Shaping a nanobody against a bacterial DUF2249 protein

How does a binder hold on to a surface where charged, polar and oily side chains lie side by side? The site on this bacterial DUF2249 domain-containing protein, built from helices, loops and a bit of strand, poses that problem. Covering nonpolar surface is generally favorable, but a polar group taken out of water needs a new partner.

The target sequence: MHYLARLPEGEQNDTAKETALTAEDRPLDVRSEAPARRHSLIFETWTSLGAGEGFVLINDHDPKPLYYQFAAEHDGEFTWDYQEEGPETWRVRIGRTAA

The starting nanobody: EVQLLESGGGEVQPGGSLRLSCAASGFTIEDYFMSWYRQAPGKQREWVSTIFYKGYTDYAESVKGRFTISRDNAKNTLYLQMSSLRAEDTAVYYCAANDYDDIDYGNPDYWGQGTLVTVKP

Folding the sequences together gives this model.
């Protein structure tokens, strides 16, 4: 597996903006969704992200195929960080790179 | 009608090599991500390797460096080249196909019948 190198972040940061820029990433739990709907929900969420924003995908299997779709279609535009690696629950933070 | 037909299994000594084939009909393998799984006696079926569109590949840790997945789109055939085989690799090997839109390995749309690989102790 080829990991993307992490780039420096935080173009600028001001304490007055902490709450607006440091909000916790929202979860997107697709485990209760039919498999056929999971892909579209994930990409709707992805499309809604601004630069530097992300969400935490929660799935009942390793979403590795989704990683390769992002690598093929959005290389250099996304980050992918596992937060939980099964066996029953998988959590991945999927983020849009900073502008 | 969709079919996946595995072949190439057999008996081999430890350290030996085998090449498995999975001939697909009724769909175009290039439009799917294609995987190999295996099931040893008394064990749950486990994922071995997957090849994705644009040729990205991934492998279980237990087979990295010893197994190579590939495909021939003109023959609509998936392959698994296995080398440095060990007794622990003894299993029935299955090919499987997931729709391009699947986000994970769960619930492949199609399964083959399996081919037995036996690595002698």

All structures and outcomes here are computed by a structural model, so they are plausible predictions that no measurement has checked. Residues are numbered sequentially along each chain, without an antibody numbering scheme. Each step makes one swap in a binding loop (CDR) of the nanobody and is compared with the best design so far, initially the starting sequence.

1. Binder F33, in CDR1, rests against target P65. What happens when F33→N replaces its ring with a small amide? Result: A predicted loss, and F33 stays. N33 makes no lasting contact with the target, probably because it is too short and polar to cover the proline.

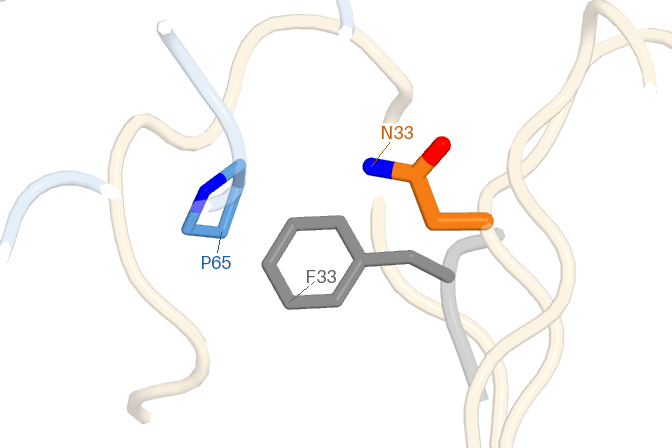
F33→N is shown beside target P65, with the old side chain gray, the new one orange and the target blue. These views use one predicted model apiece and draw its polar contacts as dashes; the discussion ignores those that don't recur across predictions.

2. Binder D102, in CDR3, only grazes target P65. How does the much larger side chain of D102→W fare? Result: The variant is far inferior by the score and is dropped. The model cannot place it on the target with confidence. The old contact does not explain so large an effect; perhaps the loop's shape depends on aspartate or cannot accommodate an indole.

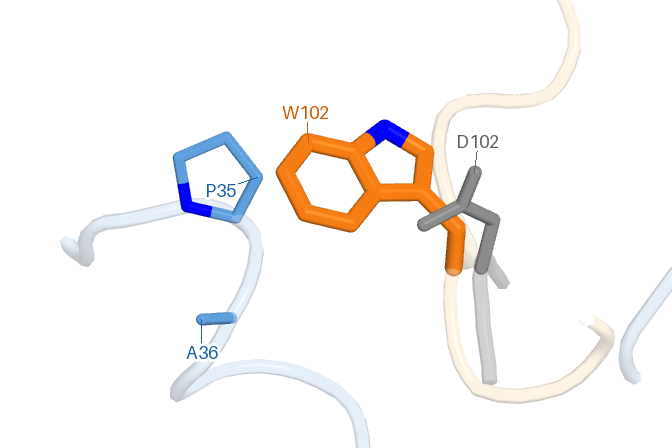
D102→W is shown with target P35 and A36.

3. Binder I103, in CDR3, nestles among target R38, H39, I42 and L66, and its backbone hydrogen-bonds to that of L66. What comes of trying its isomer, I103→L? Result: The swap is predicted to be harmful and is not kept. No reliable binding arrangement emerges. Since the two side chains match in size and are similarly oily, the position of the branch probably matters.

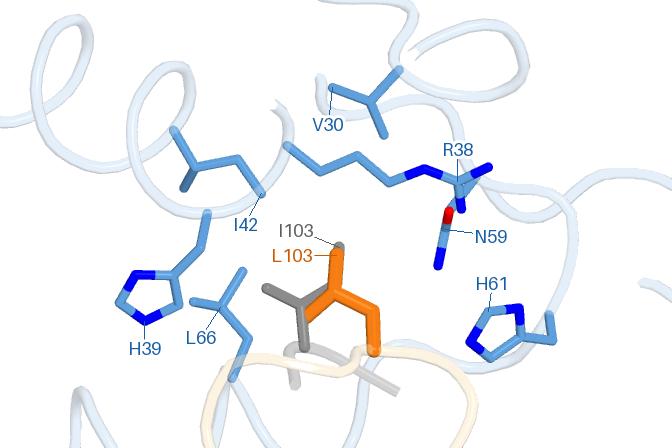
I103→L is shown among target residues including R38, H39, I42 and L66.

4. Binder F52, in CDR2, lies against target P65 and Y68. What does adding a hydroxyl through F52→Y do? Result: The score is essentially unchanged, and F52 is retained. Y52 meets the same target residues, which suggests that the ring does the same job in this design.

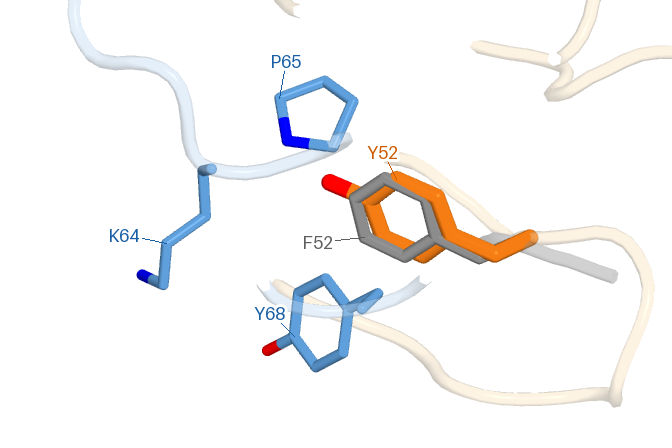
F52→Y is shown with target K64, P65 and Y68.

5. Binder Y53, in CDR2, touches target A72 and hydrogen-bonds to target E73. What if Y53→R brings a positive charge near that glutamate? Result: A large predicted loss, so Y53 stays. The modelled complex becomes uncertain, and no salt bridge can be claimed. A flexible arginine may be a poor substitute for a rigid ring that holds its polar tip in place.

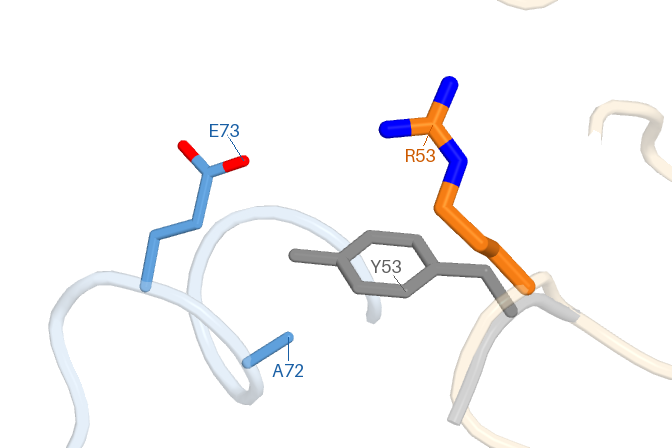
Y53→R is laid onto the earlier design's pose, beside target A72 and E73.

6. Binder D58, in CDR2, forms a salt bridge with target K64 and leans on target Y68. How does the small, nonpolar replacement D58→V compare? Result: The variant is expected to be a much weaker binder and is set aside. Its position on the target is unresolved. Valine cannot pair with the lysine's charge, which is the likely cost.

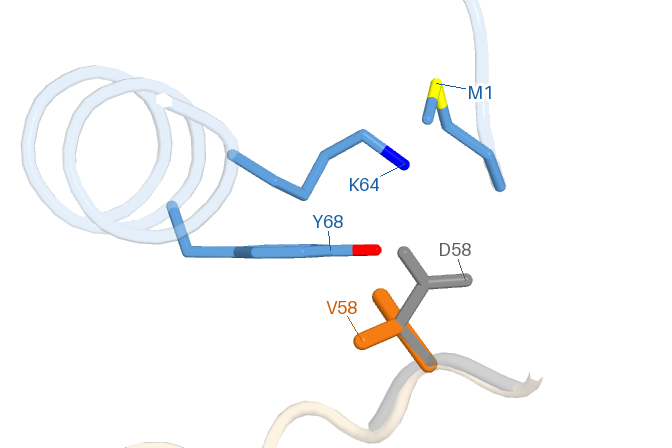
D58→V is laid onto the earlier design's pose, with target M1, K64 and Y68.

7. Binder D104, in CDR3, hydrogen-bonds to target N59 and contacts target H61, but also sits near the like charge of target D60. What follows when D104→L removes its charge? Result: The swap is predicted to be very harmful, and D104 remains. The model finds no convincing fit. Losing the polar contact plausibly outweighs any relief from repulsion.

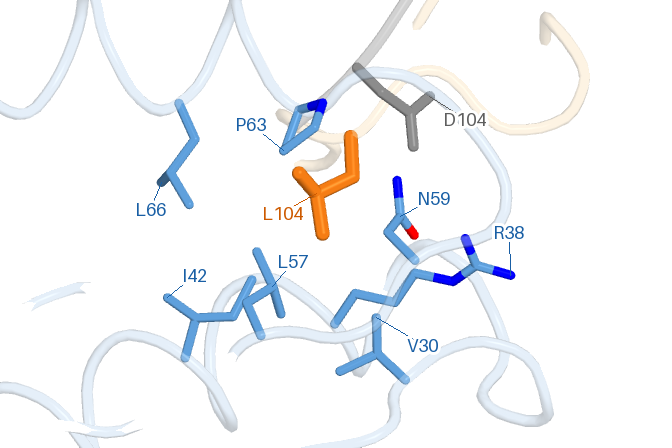
D104→L is shown with target residues including R38, N59, P63 and L66.

8. Back in CDR1, binder F33 covers target P65. What is the effect of F33→Y, which gives the ring a polar tip? Result: It is predicted to be harmless but brings no advantage, so F33 stays. Y33 still covers the proline. Taken with the asparagine swap, this suggests that an aromatic face is what counts here.

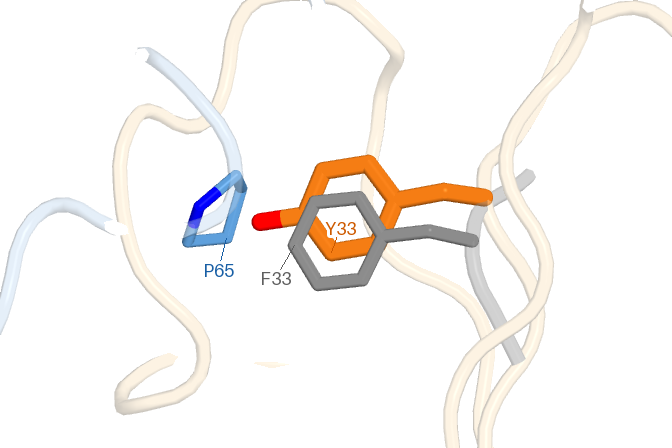
F33→Y is shown beside target P65.

9. The ring of binder F52 spans target P65 and Y68. How does a branched aliphatic side chain, F52→I, serve in this part of CDR2? Result: The design is inferior by the score and is discarded. I52 reaches Y68 but no longer P65. Nearby, binder Y56 loses touch with target A72, and binder D58 with target Y68, so the shorter, branched shape seems to unsettle its neighbors too.

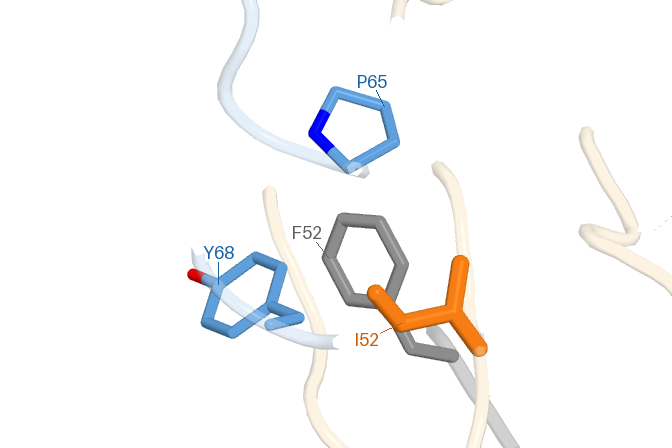
F52→I is shown with target P65 and Y68.

10. Binder D58 pairs with target K64 and adjoins target Y68. What does D58→L, closer to aspartate in shape than valine is, do in CDR2? Result: A large predicted loss, and the aspartate is kept. The variant has no trustworthy placement. Both nonpolar replacements fare badly, which points to the charge pair as the important feature.

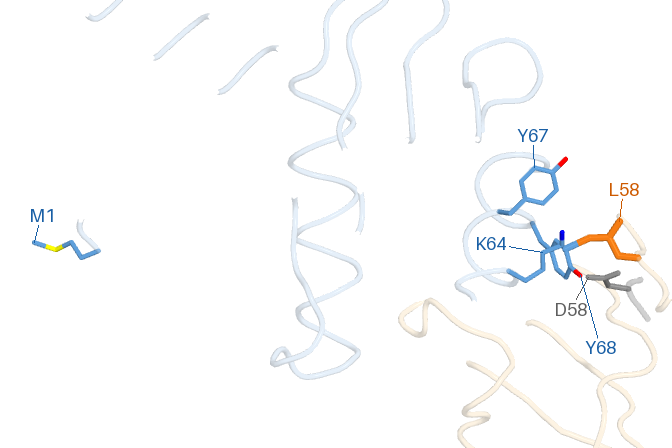
D58→L is shown with target M1, K64, Y67 and Y68.

11. Binder D104 sits by target N59, H61 and the negatively charged D60. What if D104→N neutralizes this CDR3 residue while preserving its size and polarity? Result: The variant is expected to be a weaker binder and is not adopted. Its binding geometry is uncertain. The penalty is milder than with leucine, so polarity may count for something, though the carboxylate itself appears to be preferred.

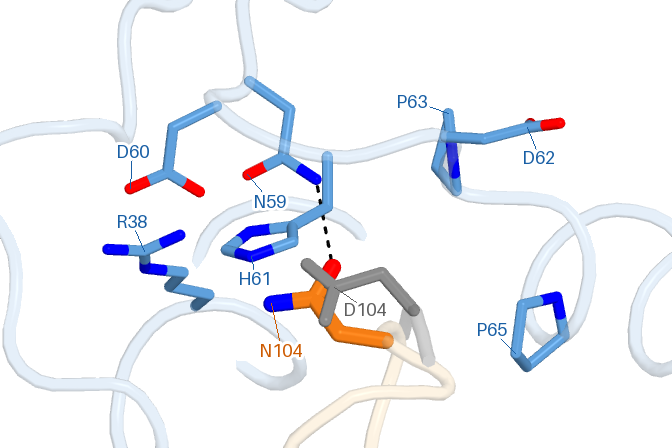
D104→N is shown with target residues including N59, D60 and H61.

12. Consider again binder F52, against target P65 and Y68. What happens in CDR2 with the long, unbranched chain of F52→M? Result: The two designs are about level by the score, and F52 stays. M52 contacts Y68 but not P65. Isoleucine also gives up P65, so that contact alone cannot explain their difference; methionine's reach and flexibility may let it fill the space better.

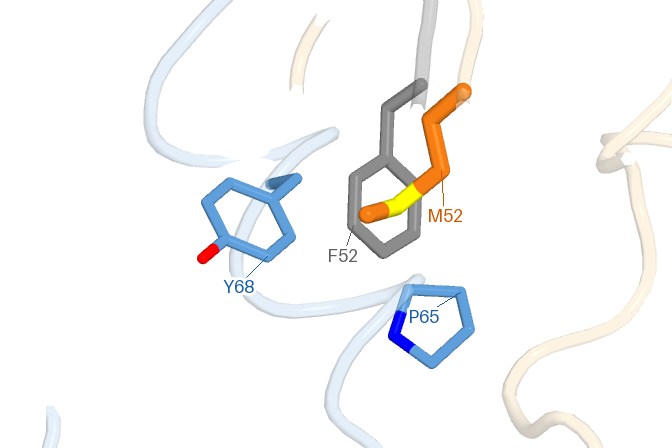
F52→M is shown with target P65 and Y68.

13. Binder G106, in CDR3, makes only glancing contact with target H61. What comes of giving it a small side chain with G106→S? Result: A large predicted gain, and this becomes the best design so far. S106 now sits against H61. The fuller contact probably helps, and replacing a flexible glycine may also steady the loop.

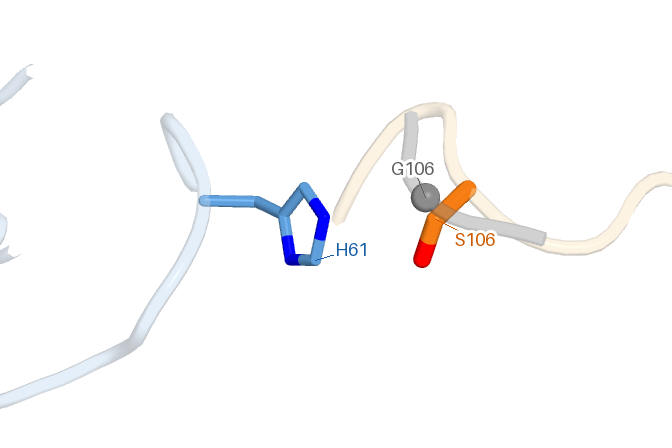
G106→S is shown beside target H61.

14. With S106 in the binder, F52 in CDR2 still lies against target P65 and Y68. How does F52→Y fare in this setting? Result: This time it is predicted to be harmful, and F52 is kept. Y52 has the same partners, so the contacts do not explain the decline. A swap that is neutral in one design need not be neutral in the next.

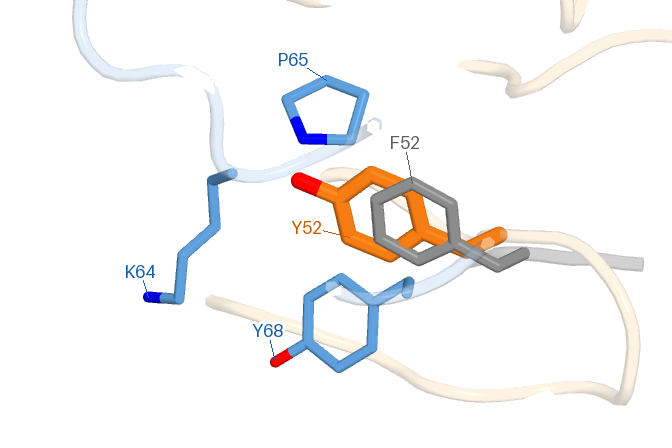
F52→Y is shown near target K64, P65 and Y68.

15. What if binder F52, the CDR2 ring bridging target P65 and Y68, shrinks through F52→V? Result: The variant is far inferior by the score and goes no further. V52 retains only the contact with Y68. Like isoleucine, valine branches next to the backbone, and being smaller still, it probably leaves more of the space unfilled.

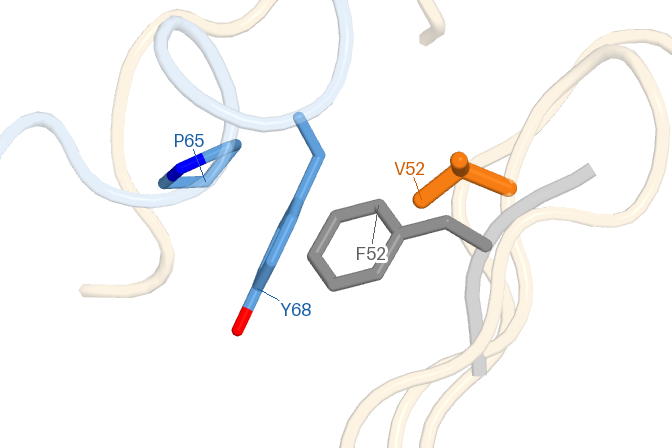
F52→V is shown with target P65 and Y68.

16. Binder Y100, in CDR3, just brushes target Q69. What does trading its ring for a positive charge, Y100→K, bring? Result: The variant is superior by the score and becomes the best design so far, carrying G106→S + Y100→K. K100 also only brushes Q69, so direct contacts do not account for the gain. One possibility is a longer-range attraction to acidic target residues such as E73; another is better charge balance within the binder's acidic CDR3.

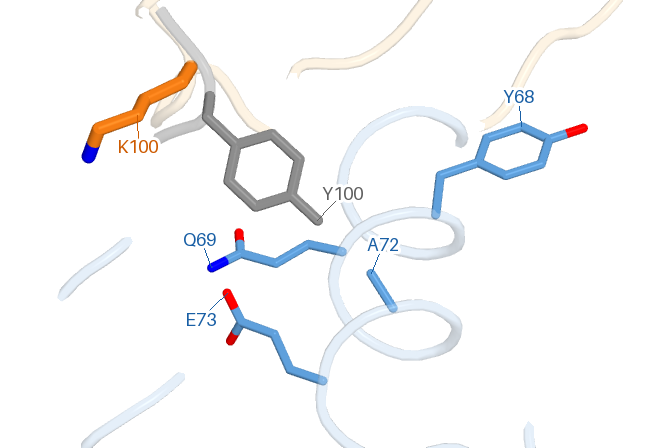
Y100→K is shown with target Y68, Q69, A72 and E73.

17. Binder Y105, in CDR3, rests on target P65. How does the aliphatic alternative Y105→I compare? Result: It is expected to give a much weaker binder, so Y105 stays. I105 still touches P65, but the backbone hydrogen bond between binder I103 and target L66 disappears. The tyrosine may therefore help hold the loop where that bond can form.

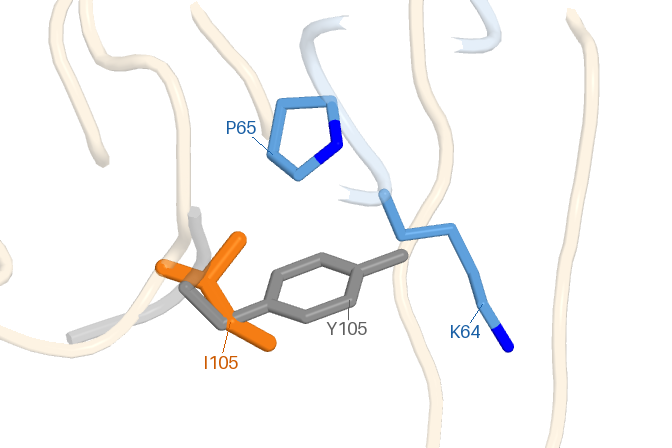
Y105→I is shown with target K64 and P65.

18. The binder now has both K100 and S106, and its F52 still meets target P65 and Y68. What does the CDR2 swap F52→Y do here? Result: A predicted loss, leaving F52 in place. Y52 keeps both partners and also reaches target K64. The contacts offer no clear cause, and they show that touching more of the target does not guarantee a better prediction.

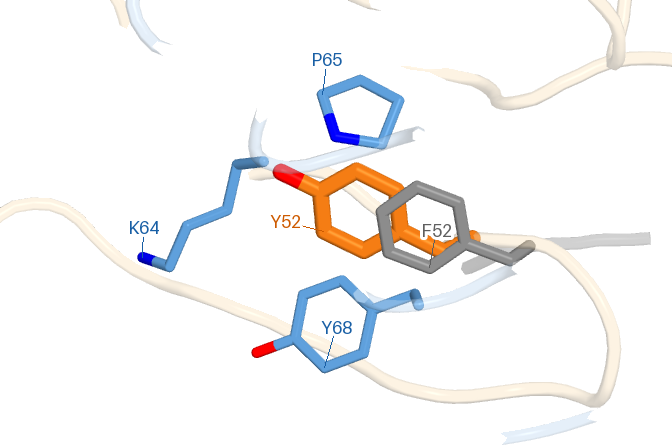
F52→Y is shown alongside target K64, P65 and Y68.

19. Binder D104 still hydrogen-bonds to target N59, beside target H61 and D60. What does a flexible, nonpolar chain, D104→M, do at this CDR3 position? Result: The swap is predicted to be very harmful and is rejected. The model cannot settle on a bound arrangement. As with leucine, the likely trouble is an oily side chain where a short, polar one fits.

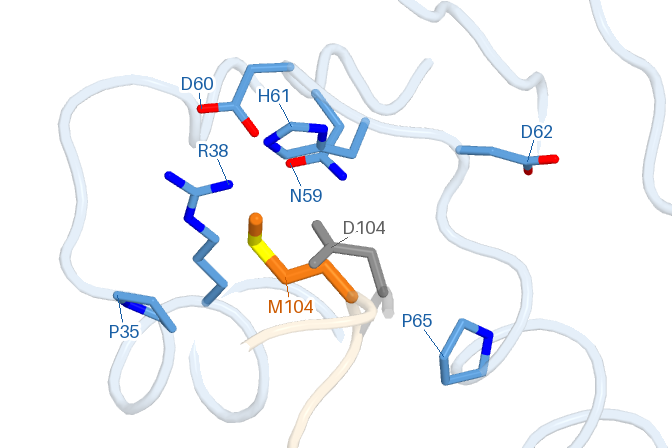
D104→M is shown with target residues including R38, N59, D60 and H61.

The best design overall carries G106→S + Y100→K. It is far superior to the start by the score, and its interface is predicted with confidence.

Its sequence: EVQLLESGGGEVQPGGSLRLSCAASGFTIEDYFMSWYRQAPGKQREWVSTIFYKGYTDYAESVKGRFTISRDNAKNTLYLQMSSLRAEDTAVYYCAANDKDDIDYSNPDYWGQGTLVTVKP

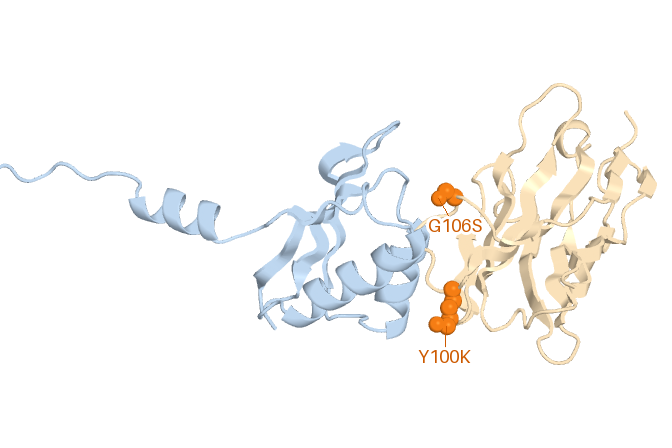
The whole final complex is shown with the target pale blue, the binder pale orange and the side chains changed by G106→S + Y100→K as orange spheres.

So what does this target want from a binder? In CDR3, the predictions favor isoleucine at 103, set among target R38, H39, I42 and L66 with a backbone hydrogen bond to L66. They favor aspartate at 104, bonded to target N59 despite the nearby target D60, and tyrosine at 105, over target P65. Serine is strongly preferred to glycine at 106, against target H61, and lysine is preferred to tyrosine at 100, although it scarcely contacts the target.

In CDR1 and CDR2, the predictions favor an aromatic ring at 33 facing target P65, and phenylalanine at 52 across target P65 and Y68, with methionine tolerated in the starting design. They also favor tyrosine at 53 to hydrogen-bond with target E73, and aspartate at 58 to pair with target K64. Binder K54 and Y56 add contacts around target A72, as CDR3's D101 does at target H39, but no swap tests them.

The predictions argue against nonpolar replacements for binder D58 or D104, and even against asparagine at 104. They also disfavor asparagine at 33, short branched chains at 52, tyrosine at 52 once S106 is present, arginine at 53, tryptophan at 102, leucine at 103 and isoleucine at 105. Overall, they favor preserving the established contacts and trying modest side chains at positions that are only lightly engaged, which is where both gains arise.